Q: What chemical problem does this site pose for a binder?

A: The target, a guanylate kinase from an unclassified Parcubacteria bacterium, presents helices where acidic side chains sit among lysines and a few hydrophobic residues, alongside strands and loops with polar and aromatic groups. A binder must suit both the charges and the shape. Every structure and outcome here is computed, not measured.

Q: The target sequence is: MKHLIVIAGPTGCGESSVTRGILERLKNSERFITTTSRTPRGSEKNGVDYNFISQDDFKKKIAENYFLEYSYIKNRDDYYGTPKHQIDQKIKENKILIFNYDLVGAKAIKENYPGETLSIFIVPESLDQIRKQLLARNPKMPLEDLAKRLKNAEEELKDQTEYEHILVNKYQRLGETIKNCYQLIKQSLG

The starting binder, a nanobody, is: QVQLQESGGGLVQAGGSLRLSCAASGNSFRLLTFGWYRQAPGKERELVASINRYNDTDYADSVKGRFTISRDNAKNTVYLQMNSLKPEDTAVYYCAAGRVFMSRGIELAEPTFAYWGQGTQVTVSS

Folding the sequences together gives this model.
Amino acid sequence: MKHLIVIAGPTGCGESSVTRGILERLKNSERFITTTSRTPRGSEKNGVDYNFISQDDFKKKIAENYFLEYSYIKNRDDYYGTPKHQIDQKIKENKILIFNYDLVGAKAIKENYPGETLSIFIVPESLDQIRKQLLARNPKMPLEDLAKRLKNAEEELKDQTEYEHILVNKYQRLGETIKNCYQLIKQSLG
Amino acid sequence: QVQLQESGGGLVQAGGSLRLSCAASGNSFRLLTFGWYRQAPGKERELVASINRYNDTDYADSVKGRFTISRDNAKNTVYLQMNSLKPEDTAVYYCAAGRVFMSRGIELAEPTFAYWGQGTQVTVSS
């Protein structure tokens, strides 16, 4: 039974929207929440946006091999990490966890849970579609930032060969993509 | 399981240039972030330059404008071009590699390096 669902894609591909659609349809599913040492911003809540712990607690947990992976952001002195035991607990509770990770994170999940991970990569029909979707989300995006995001998306598209399933999110056809994604997940549940 | 082997170190006069190479073996070169560290005698190891999968680079202030990090994914090799060398650049230089595990909302910063080469000596004479 595949408890761990990685949904990934290049920047601007709609993966977050696909994830929301899956969470609305798939019972006993939840998005996996990253642990961080930074303080909550604005309306962020512990256990919803992130699991917020102190930096000292984070460092202690690193020493205990608590995280299957973690990152450090030097200019903010903040950590982010994936706690393995929380995944194990959710599997024991028969939950289905959805991860919105990049390929490096996706590989970490697959390496630690090879029989329990399903990986899905969302692709656009073209980079022009990503451009349109980024501008719809942020119409005031500076041209230099847009160009950088498109260059990054082109590099990220090379990742698709590393995923078990590739789904095309056709422009303005999100509902179709969600339906296809849901069917893939249901088939893996047996 | 990434193995890193540095080359290109040696003795050079102040004002000279050297190019260090770091050959990487193993999987997923394209996805890794690489760094060059150096350690002078009696000093702590310091990050000199880094480069991620998108070719975004970062440099220590002491080497900006003089050193250039680059990568060649076809040859699985990372380079450090060192120009205008100073006696203060004398150190053992280490290639390091790691994964930056990107969680939602995290901006790219200094990566956590899991893999290290054995180092190559650079000596800059006055």
């Amino acid at each position: 039974m595949k408890h761990l669902i990685v949904i990934a894609g290049p920047t601007g591909c709609g993966e977050s929207s696909v994830t929301r659609g899956i969470l609305e349809r798939l019972k006993n599913s939840e998005r996996f929440i990253t642990t961080t040492s930074r303080t909550p911003r604005g309306s962020e809540k512990n256990g919803v946006d992130y699991n917020f712990i102190s930096q000292d607690d984070f460092k202690k947990k690193i020493a205990e091999n608590y995280f299957l992976e973690y990152s450090y952001i030097k200019n903010r002195d903040d950590y982010y990490g994936t706690p393995k035991h929380q995944i194990d607990q959710k599997i024991k509770e028969n939950k289905i966890l959805i991860f919105n990770y990049d390929l490096v994170g996706a590989k970490a999940i697959k390496e630690n849970y090879p029989g329990e991970t399903l990986s899905i990569f969302i692709v656009p029909e073209s980079l022009d579609q990503i451009r349109k979707q980024l501008l719809a989300r942020n119409p005031k995006m500076p041209l230099e930032d847009l160009a950088k995001r498109l260059k990054n998306a082109e590099e990220e598209l090379k990742d698709q060969t590393e995923y078990e399933h590739i789904l095309v999110n056709k422009y303005q056809r999100l509902g179709e993509t969600i339906k296809n994604c849901y069917q893939l997940i249901k088939q893996s549940l047996g | 399981q990434v193995q890193l082997q540095e080359s290109g170190g040696g003795l050079v006069q102040a004002g000279g240039s050297l190019r260090l190479s770091c050959a990487a073996s193993g999987n997923s070169f394209r996805l890794l972030t690489f760094g060059w560290y150096r350690q002078a005698p009696g000093k702590e190891r310091e990050l000199v330059a880094s480069i991620n999968r998108y070719n975004d680079t970062d440099y220590a202030d002491s080497v900006k404008g003089r050193f250039t990090i680059s990568r060649d994914n076809a040859k699985n090799t990372v380079y450090l071009q060192m120009n205008s060398l100073k006696p203060e650049d004398t150190a053992v230089y280490y290639c390091a590699a790691g994964r930056v595990f990107m969680s939602r909302g995290i901006e790219l910063a200094e990566p956590t390096f899991a893999y290290w080469g054995q180092g190559t000596q650079v000596t800059v004479s006055s």

Numbering runs sequentially along each chain, with no antibody scheme. Which better describes the Arg53Asn mutant, a stronger binder than the start or a weaker one?

A: A far weaker one, as predicted. Arg53, in the binder's CDR2 loop, forms salt bridges with target Glu155 and Asp159 and hydrogen-bonds to the Glu155 backbone. Asparagine is short and neutral, and the mutant has no reliable pose, which suggests that this acidic patch needs arginine's reach or charge. The start remains the working design.

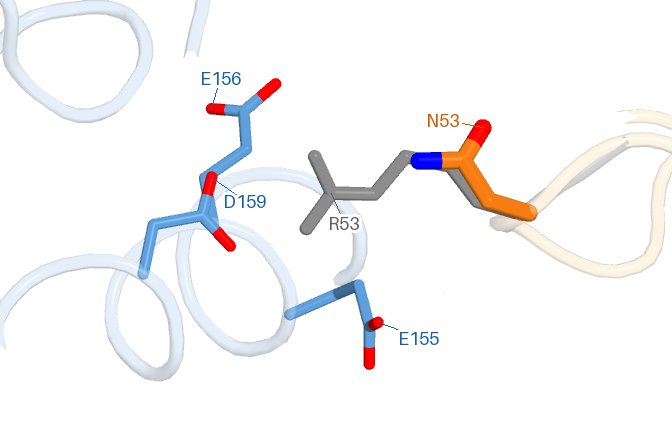
Arg53Asn, overlaid on the earlier pose near target Glu155, Glu156 and Asp159, with the old side chain gray, the new one orange and the target blue. Dashes in these pictures mark polar contacts in a single prediction; only those that persist from model to model count as bonds in the text.

Q: Are Ser28Arg, Tyr54Asn, Val100Ser and Ser103Lys together likely to make the binder stickier?

A: No, likely far less sticky. Binder Tyr54 lies against target Asn152, Glu155 and Glu156, hydrogen-bonding to the last, and binder Ser103 hydrogen-bonds to target Thr34. The other two positions only graze the target. Losing the ring is a plausible cause, but no dependable pose emerges and the swaps cannot be separated.

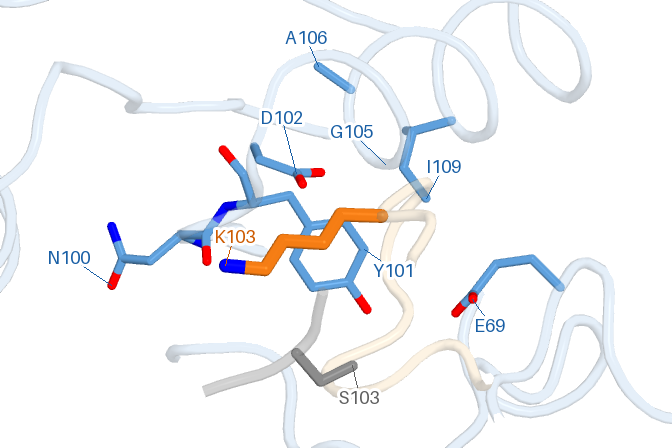
Ser103Lys, overlaid on the earlier pose near target Glu69, Asn100, Tyr101 and Asp102.

Q: Does the mutant with Arg53Lys, Met102Leu, Arg104Val and Glu107Gln lose affinity?

A: Yes, a large loss is predicted, with no settled pose. Lysine keeps the charge at binder position 53 but lacks arginine's broad hydrogen-bonding head. In CDR3, Met102 rests on target Asp102, and Arg104 on target Arg31, so changes there could also be responsible.

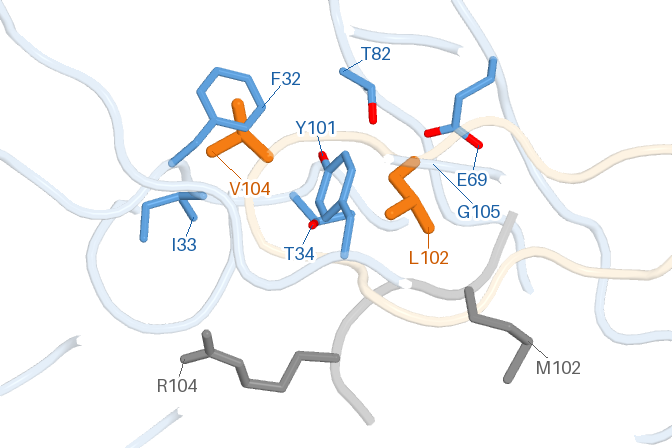
Arg104Val and Met102Leu, overlaid on the earlier pose near target Thr34, Glu69 and Tyr101.

Q: How does Glu110Asn compare with the working design in affinity?

A: It is predicted to outperform it, and becomes the working design. Glu110 in CDR3 leans on target Lys74, whereas Asn110 only brushes target Tyr72. Elsewhere, binder Arg30 gains packing on target Glu155, binder Tyr54 a backbone hydrogen bond to target Lys148, and binder Leu108 packing on target Ser71, while some CDR3 contacts go. The benefit may come from the loops resettling, since asparagine itself touches so little.

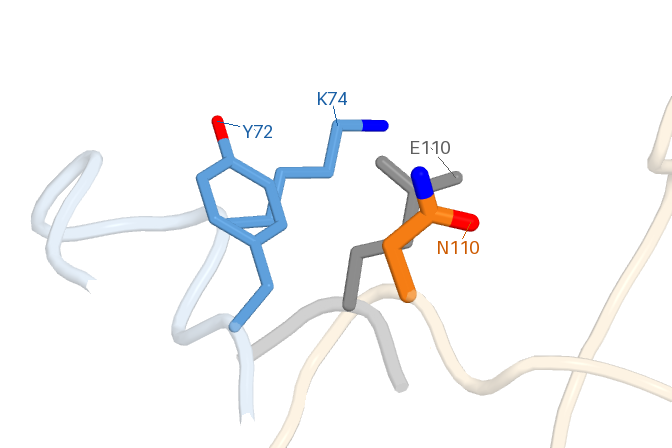
Glu110Asn, with target Tyr72 and Lys74.

Q: Is the mutant with Arg53Thr and Tyr54Leu a stronger binder or a weaker one?

A: A much weaker one in the prediction, with no reliable placement. Threonine cannot form salt bridges with target Glu155 and Asp159, and leucine has no hydroxyl for target Glu156. Either loss could matter.

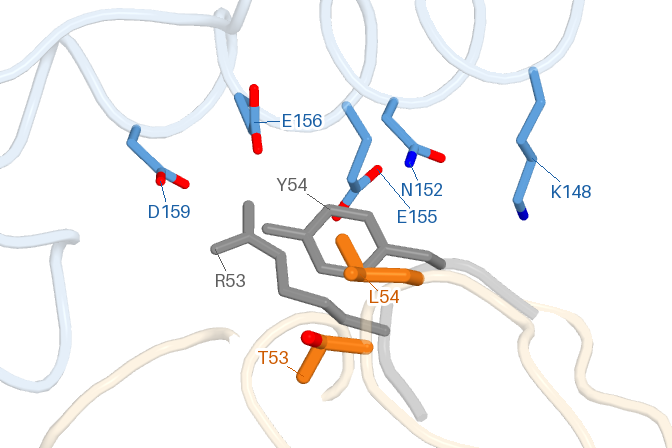
Tyr54Leu and Arg53Thr, overlaid on the earlier pose near target Asn152, Glu155, Glu156 and Asp159.

Q: Is Tyr54Asp likely to make the binder stickier?

A: No, likely much less sticky. This swap alone leaves the pose unresolved. It removes the ring and would put a negative charge beside target Glu155 and Glu156, so lost packing and repulsion probably compound each other.

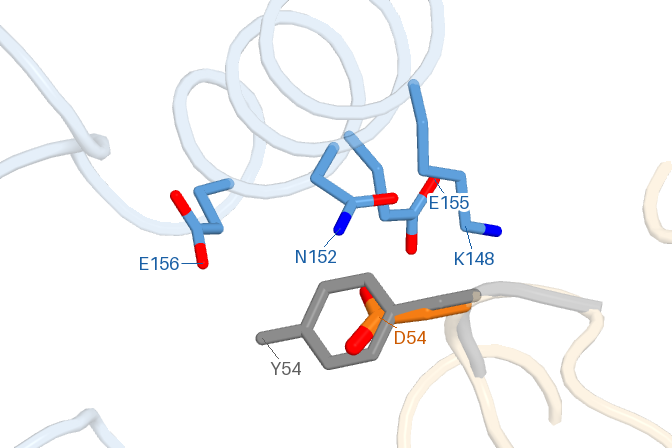
Tyr54Asp, overlaid on the earlier pose near target Lys148, Asn152, Glu155 and Glu156.

Q: Does the mutant with Ser28Asp and Met102Arg lose affinity?

A: No, it gains predicted affinity, and both swaps enter the working design. Ser28 in CDR1 has no lasting contact, but Asp28 forms a salt bridge with target Lys107, despite the like charge of target Glu162 nearby. Binder Arg102 replaces methionine's packing on target Asp102 with hydrogen bonds through its backbone. Binder Leu31 and Phe101 also gain packing on target Val104. Neither swap can be credited alone.

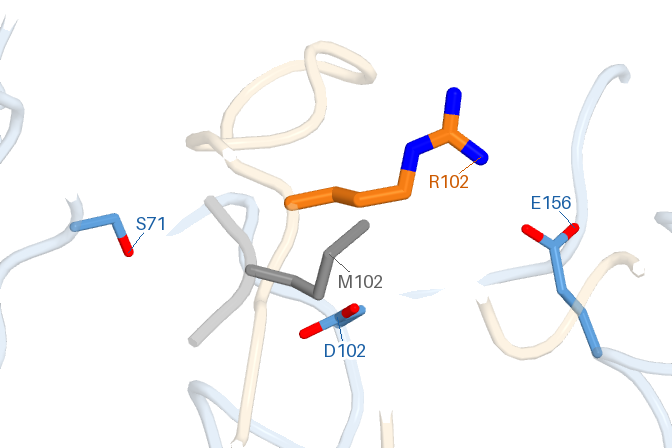
Met102Arg, with target Ser71, Asp102 and Glu156.

Q: How does the mutant with Ser103Tyr and Arg104Pro compare in affinity?

A: It closely matches the working design in the prediction, and is not kept. Binder Ser103 touches target Tyr101; the tyrosine instead nestles against target Thr34, Glu69, Ser71 and Tyr80, hydrogen-bonding to Glu69, Ser71 and the Tyr80 backbone. Pro104 removes a positive charge near target Arg31 and makes a backbone hydrogen bond to target Tyr50. Arginine's hydrogen bonds to target Asp49 and Asn100 disappear, which may offset the gains.

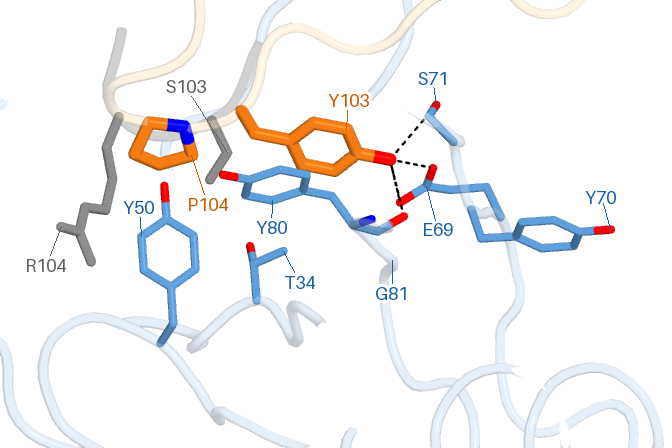
Ser103Tyr and Arg104Pro, with target Thr34, Tyr50, Glu69, Ser71 and Tyr80.

Q: Which describes the mutant with Arg99Val and Thr112Tyr, stronger or weaker?

A: Weaker, by prediction. Both CDR3 positions go from glancing contact to packing, Val99 on target Val104 and Tyr112 on target Tyr70. However, binder Leu31 loses its hold on Val104, so the new packing may displace something more useful.

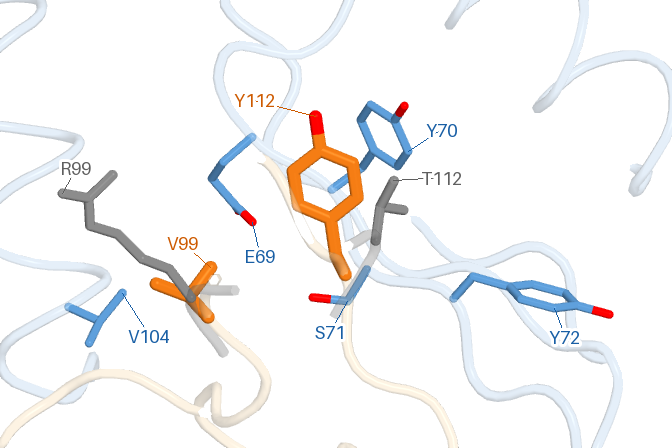
Thr112Tyr and Arg99Val, with target Tyr70, Tyr72 and Val104.

Q: Is Tyr54Leu alone likely to make the binder stickier?

A: No, likely far less sticky. Leucine still touches target Asn152 and Glu155 and keeps the backbone bond to target Lys148, but loses both the packing and the hydrogen bond with target Glu156. Binder Arg53 also lets go of Glu155, and binder Arg30 stops packing on it. Tyrosine seems to help seat the arginines.

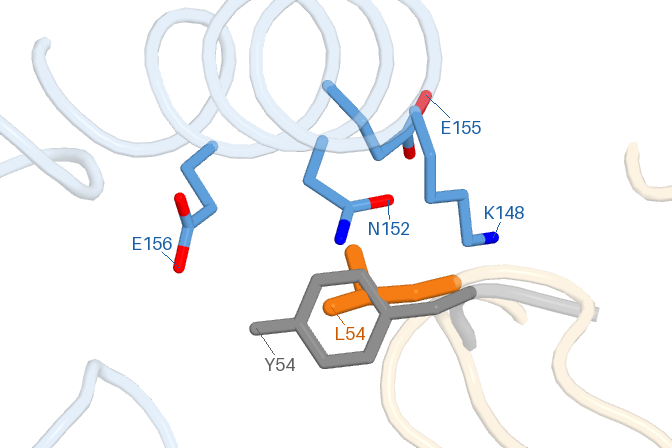
Tyr54Leu, with target Lys148, Asn152, Glu155 and Glu156.

Q: Does the mutant with Leu31Met and Arg99Trp lose affinity?

A: Yes, it is predicted to. Leu31 in CDR1 covers target Leu103 and Val104, while methionine holds only Leu103, and Trp99 packs on Val104. Again a hydrophobic residue at binder position 99 takes up Val104 as position 31 loses it, apparently a poor exchange, though neither swap is isolated.

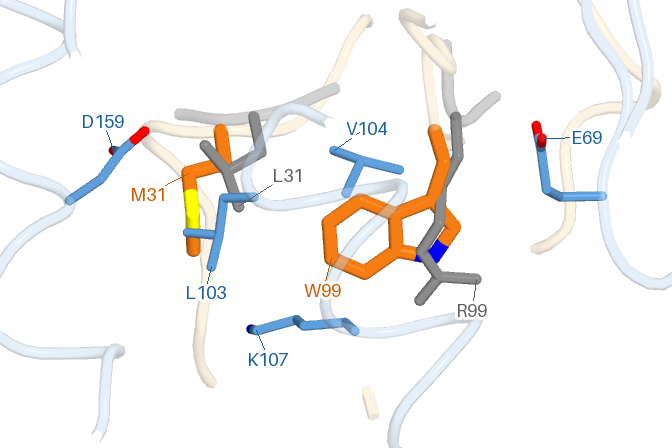
Leu31Met and Arg99Trp, with target Leu103, Val104 and Lys107.

Q: How does the mutant with Arg30Tyr, Arg53Gly, Ile106Thr and Thr112Ser compare?

A: Its predicted affinity falls far short, and no convincing pose emerges. Binder Arg30 and Arg53 both pair with target Glu155 and Asp159, and neither replacement is charged. That is the likeliest explanation, since Ile106 and Thr112 hardly reach the target.

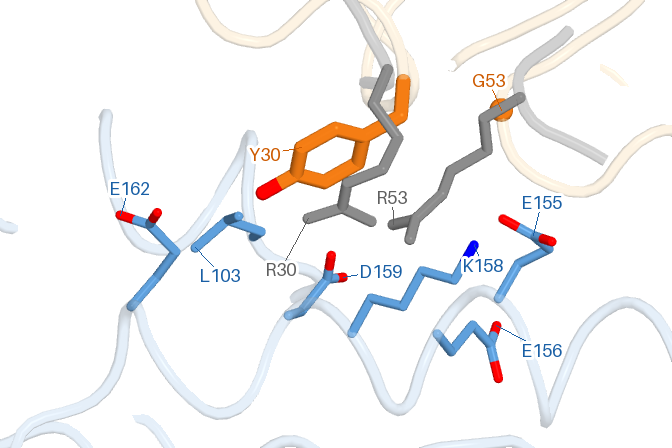
Arg30Tyr and Arg53Gly, overlaid on the earlier pose near target Glu155, Lys158 and Asp159.

Q: Is the mutant with Asp28Thr, Arg99Lys, Phe101Leu and Arg104Tyr stronger or weaker?

A: Far weaker, as modelled, and the binder shifts position. Thr28 gives up the salt bridge to target Lys107. Binder Phe101 lies against target Glu69, Tyr101, Val104 and Gly105, whereas leucine merely skims target Ser71. Lys99 and Tyr104 find no stable partner. Binder Arg102 gains a salt bridge to Glu69, evidently too little to compensate.

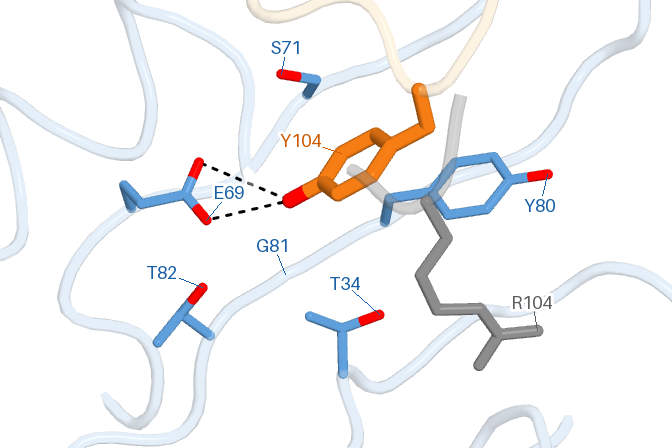
Arg104Tyr, with the old binder overlaid on the new pose, near target Thr34, Glu69, Ser71 and Tyr80.

Q: Are Arg53Leu, Tyr54Gln, Arg99Gln and Asn110Asp likely to make the binder stickier?

A: No, likely much less sticky, with no trustworthy pose. Binder Arg99 and Asn110 touch the target only lightly, so suspicion falls on CDR2, which loses both the charge and the ring that face target Glu155, Glu156 and Asp159.

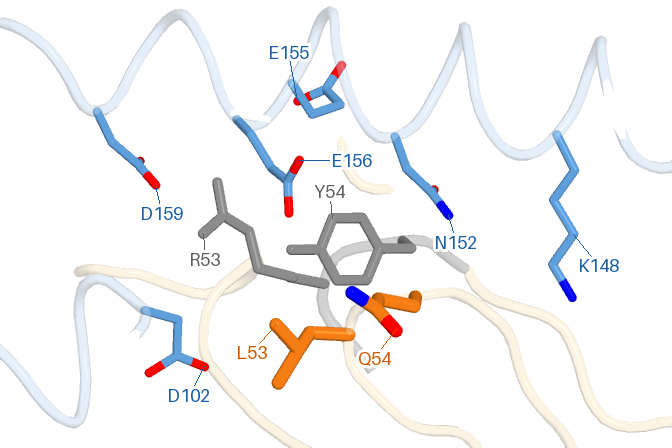
Tyr54Gln and Arg53Leu, with target Asn152, Glu155, Glu156 and Asp159.

Q: Does Ser103Tyr alone lose affinity?

A: No, predicted affinity is preserved, and the working design stays as it is. With binder Arg104 still beside it, the tyrosine sits differently, packing on target Thr34, Tyr50 and Tyr101 and hydrogen-bonding to the backbone of target Phe32 and Thr34. These added contacts bring no clear benefit.

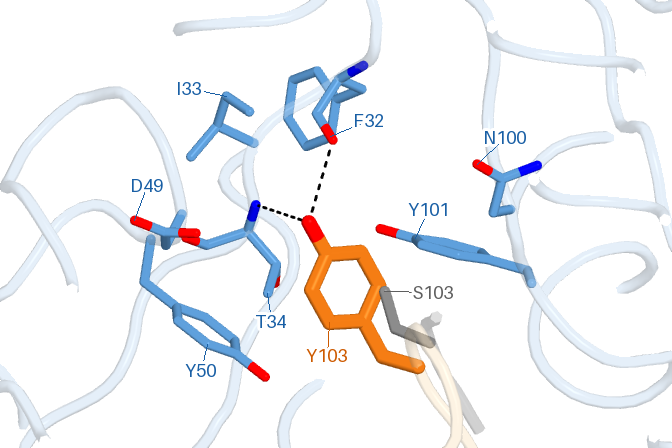
Ser103Tyr, with target Phe32, Thr34, Tyr50 and Tyr101.

Q: How does Ile106Thr compare in affinity?

A: The prediction is about level, so it is not adopted. Ile106 in CDR3 just grazes target Tyr50, and threonine settles against target Tyr80. The position appears to tolerate a smaller, more polar side chain.

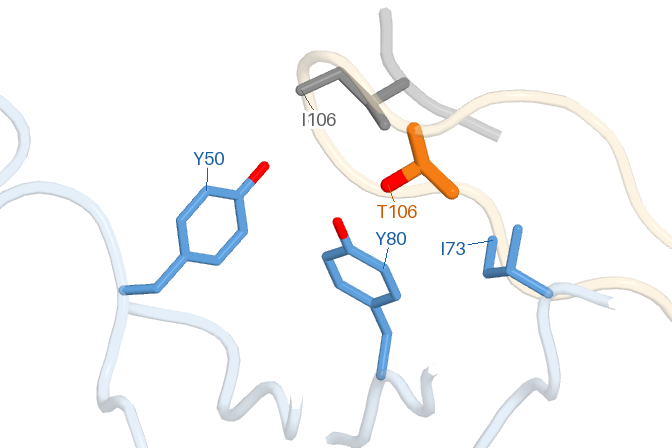
Ile106Thr, with target Tyr50, Ile73 and Tyr80.

Q: Is the mutant with Ser103Tyr, Arg104Pro, Leu108Pro and Phe113Tyr stronger or weaker?

A: Stronger, by prediction, and it becomes the working design. The pose shifts, with binder Tyr103 and Pro104 making the contacts seen when they are paired alone. That pair gives no gain by itself, so the difference involves Leu108Pro, Phe113Tyr or both. Yet Pro108 drops leucine's contacts with target Ser71 and Tyr80, and position 113 has no steady contact either way. The contacts do not explain the gain; proline may favor a suitable CDR3 shape.

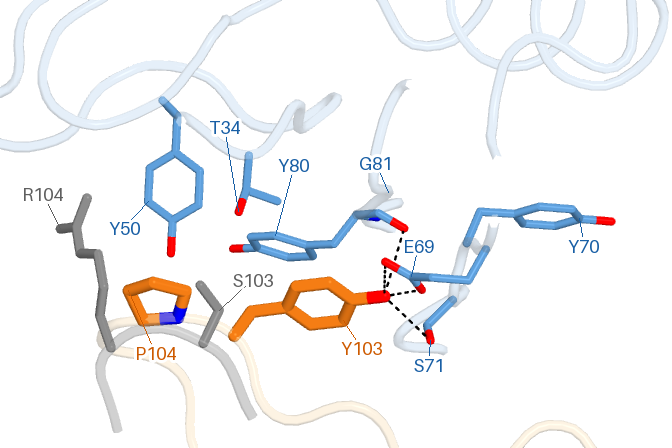
Ser103Tyr and Arg104Pro, with target Thr34, Tyr50, Glu69, Ser71 and Tyr80.

Q: Are Tyr54Leu and Ile106Val likely to make the binder stickier?

A: No, likely less sticky. Val106 packs on target Tyr80 just as isoleucine now does. Leu54 keeps tyrosine's packing partners and adds a backbone bond to target Lys151, but cannot hydrogen-bond to target Glu156, and binder Arg30 loses its salt bridge to target Glu155. The missing hydroxyl is again a plausible cause.

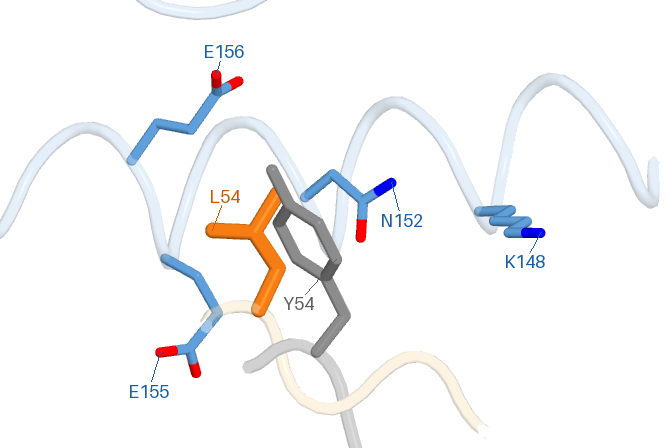
Tyr54Leu, with target Lys148, Asn152, Glu155 and Glu156.

Q: Which design is best overall?

A: The one carrying Ser28Asp, Met102Arg, Ser103Tyr, Arg104Pro, Leu108Pro, Glu110Asn and Phe113Tyr. It is predicted to bind far better than the start, with a confidently modelled interface.

Its sequence is: QVQLQESGGGLVQAGGSLRLSCAASGNDFRLLTFGWYRQAPGKERELVASINRYNDTDYADSVKGRFTISRDNAKNTVYLQMNSLKPEDTAVYYCAAGRVFRYPGIEPANPTYAYWGQGTQVTVSS

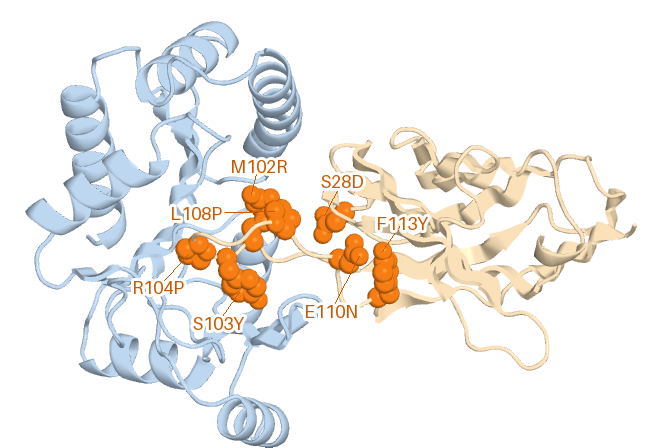
The final complex, with the target pale blue, the binder pale orange and the side chains that differ from the start as orange spheres.

Q: What does this target want from a binder?

A: The predictions favor arginines at binder positions 30 and 53 facing target Glu155 and Asp159, with Tyr54 packing alongside and hydrogen-bonding to target Glu156. The evidence is firmest for 53 and 54, where single swaps are very costly. Nearby lysines suit acidic partners: binder Asp28 pairs with target Lys107, and binder Asp56 with target Lys148. Binder Leu31 and Phe101 supply hydrophobic cover around target Val104.

In CDR3, they favor neutral Asn110 over glutamate, and Tyr103 against the strands as part of the set with Pro104, Pro108 and Tyr113. Position 106 seems tolerant. They disfavor removing Arg53, putting an acid or leucine at 54, and adding hydrophobic packing at 99 at the expense of position 31. Extra contacts alone are no assurance of better predicted binding.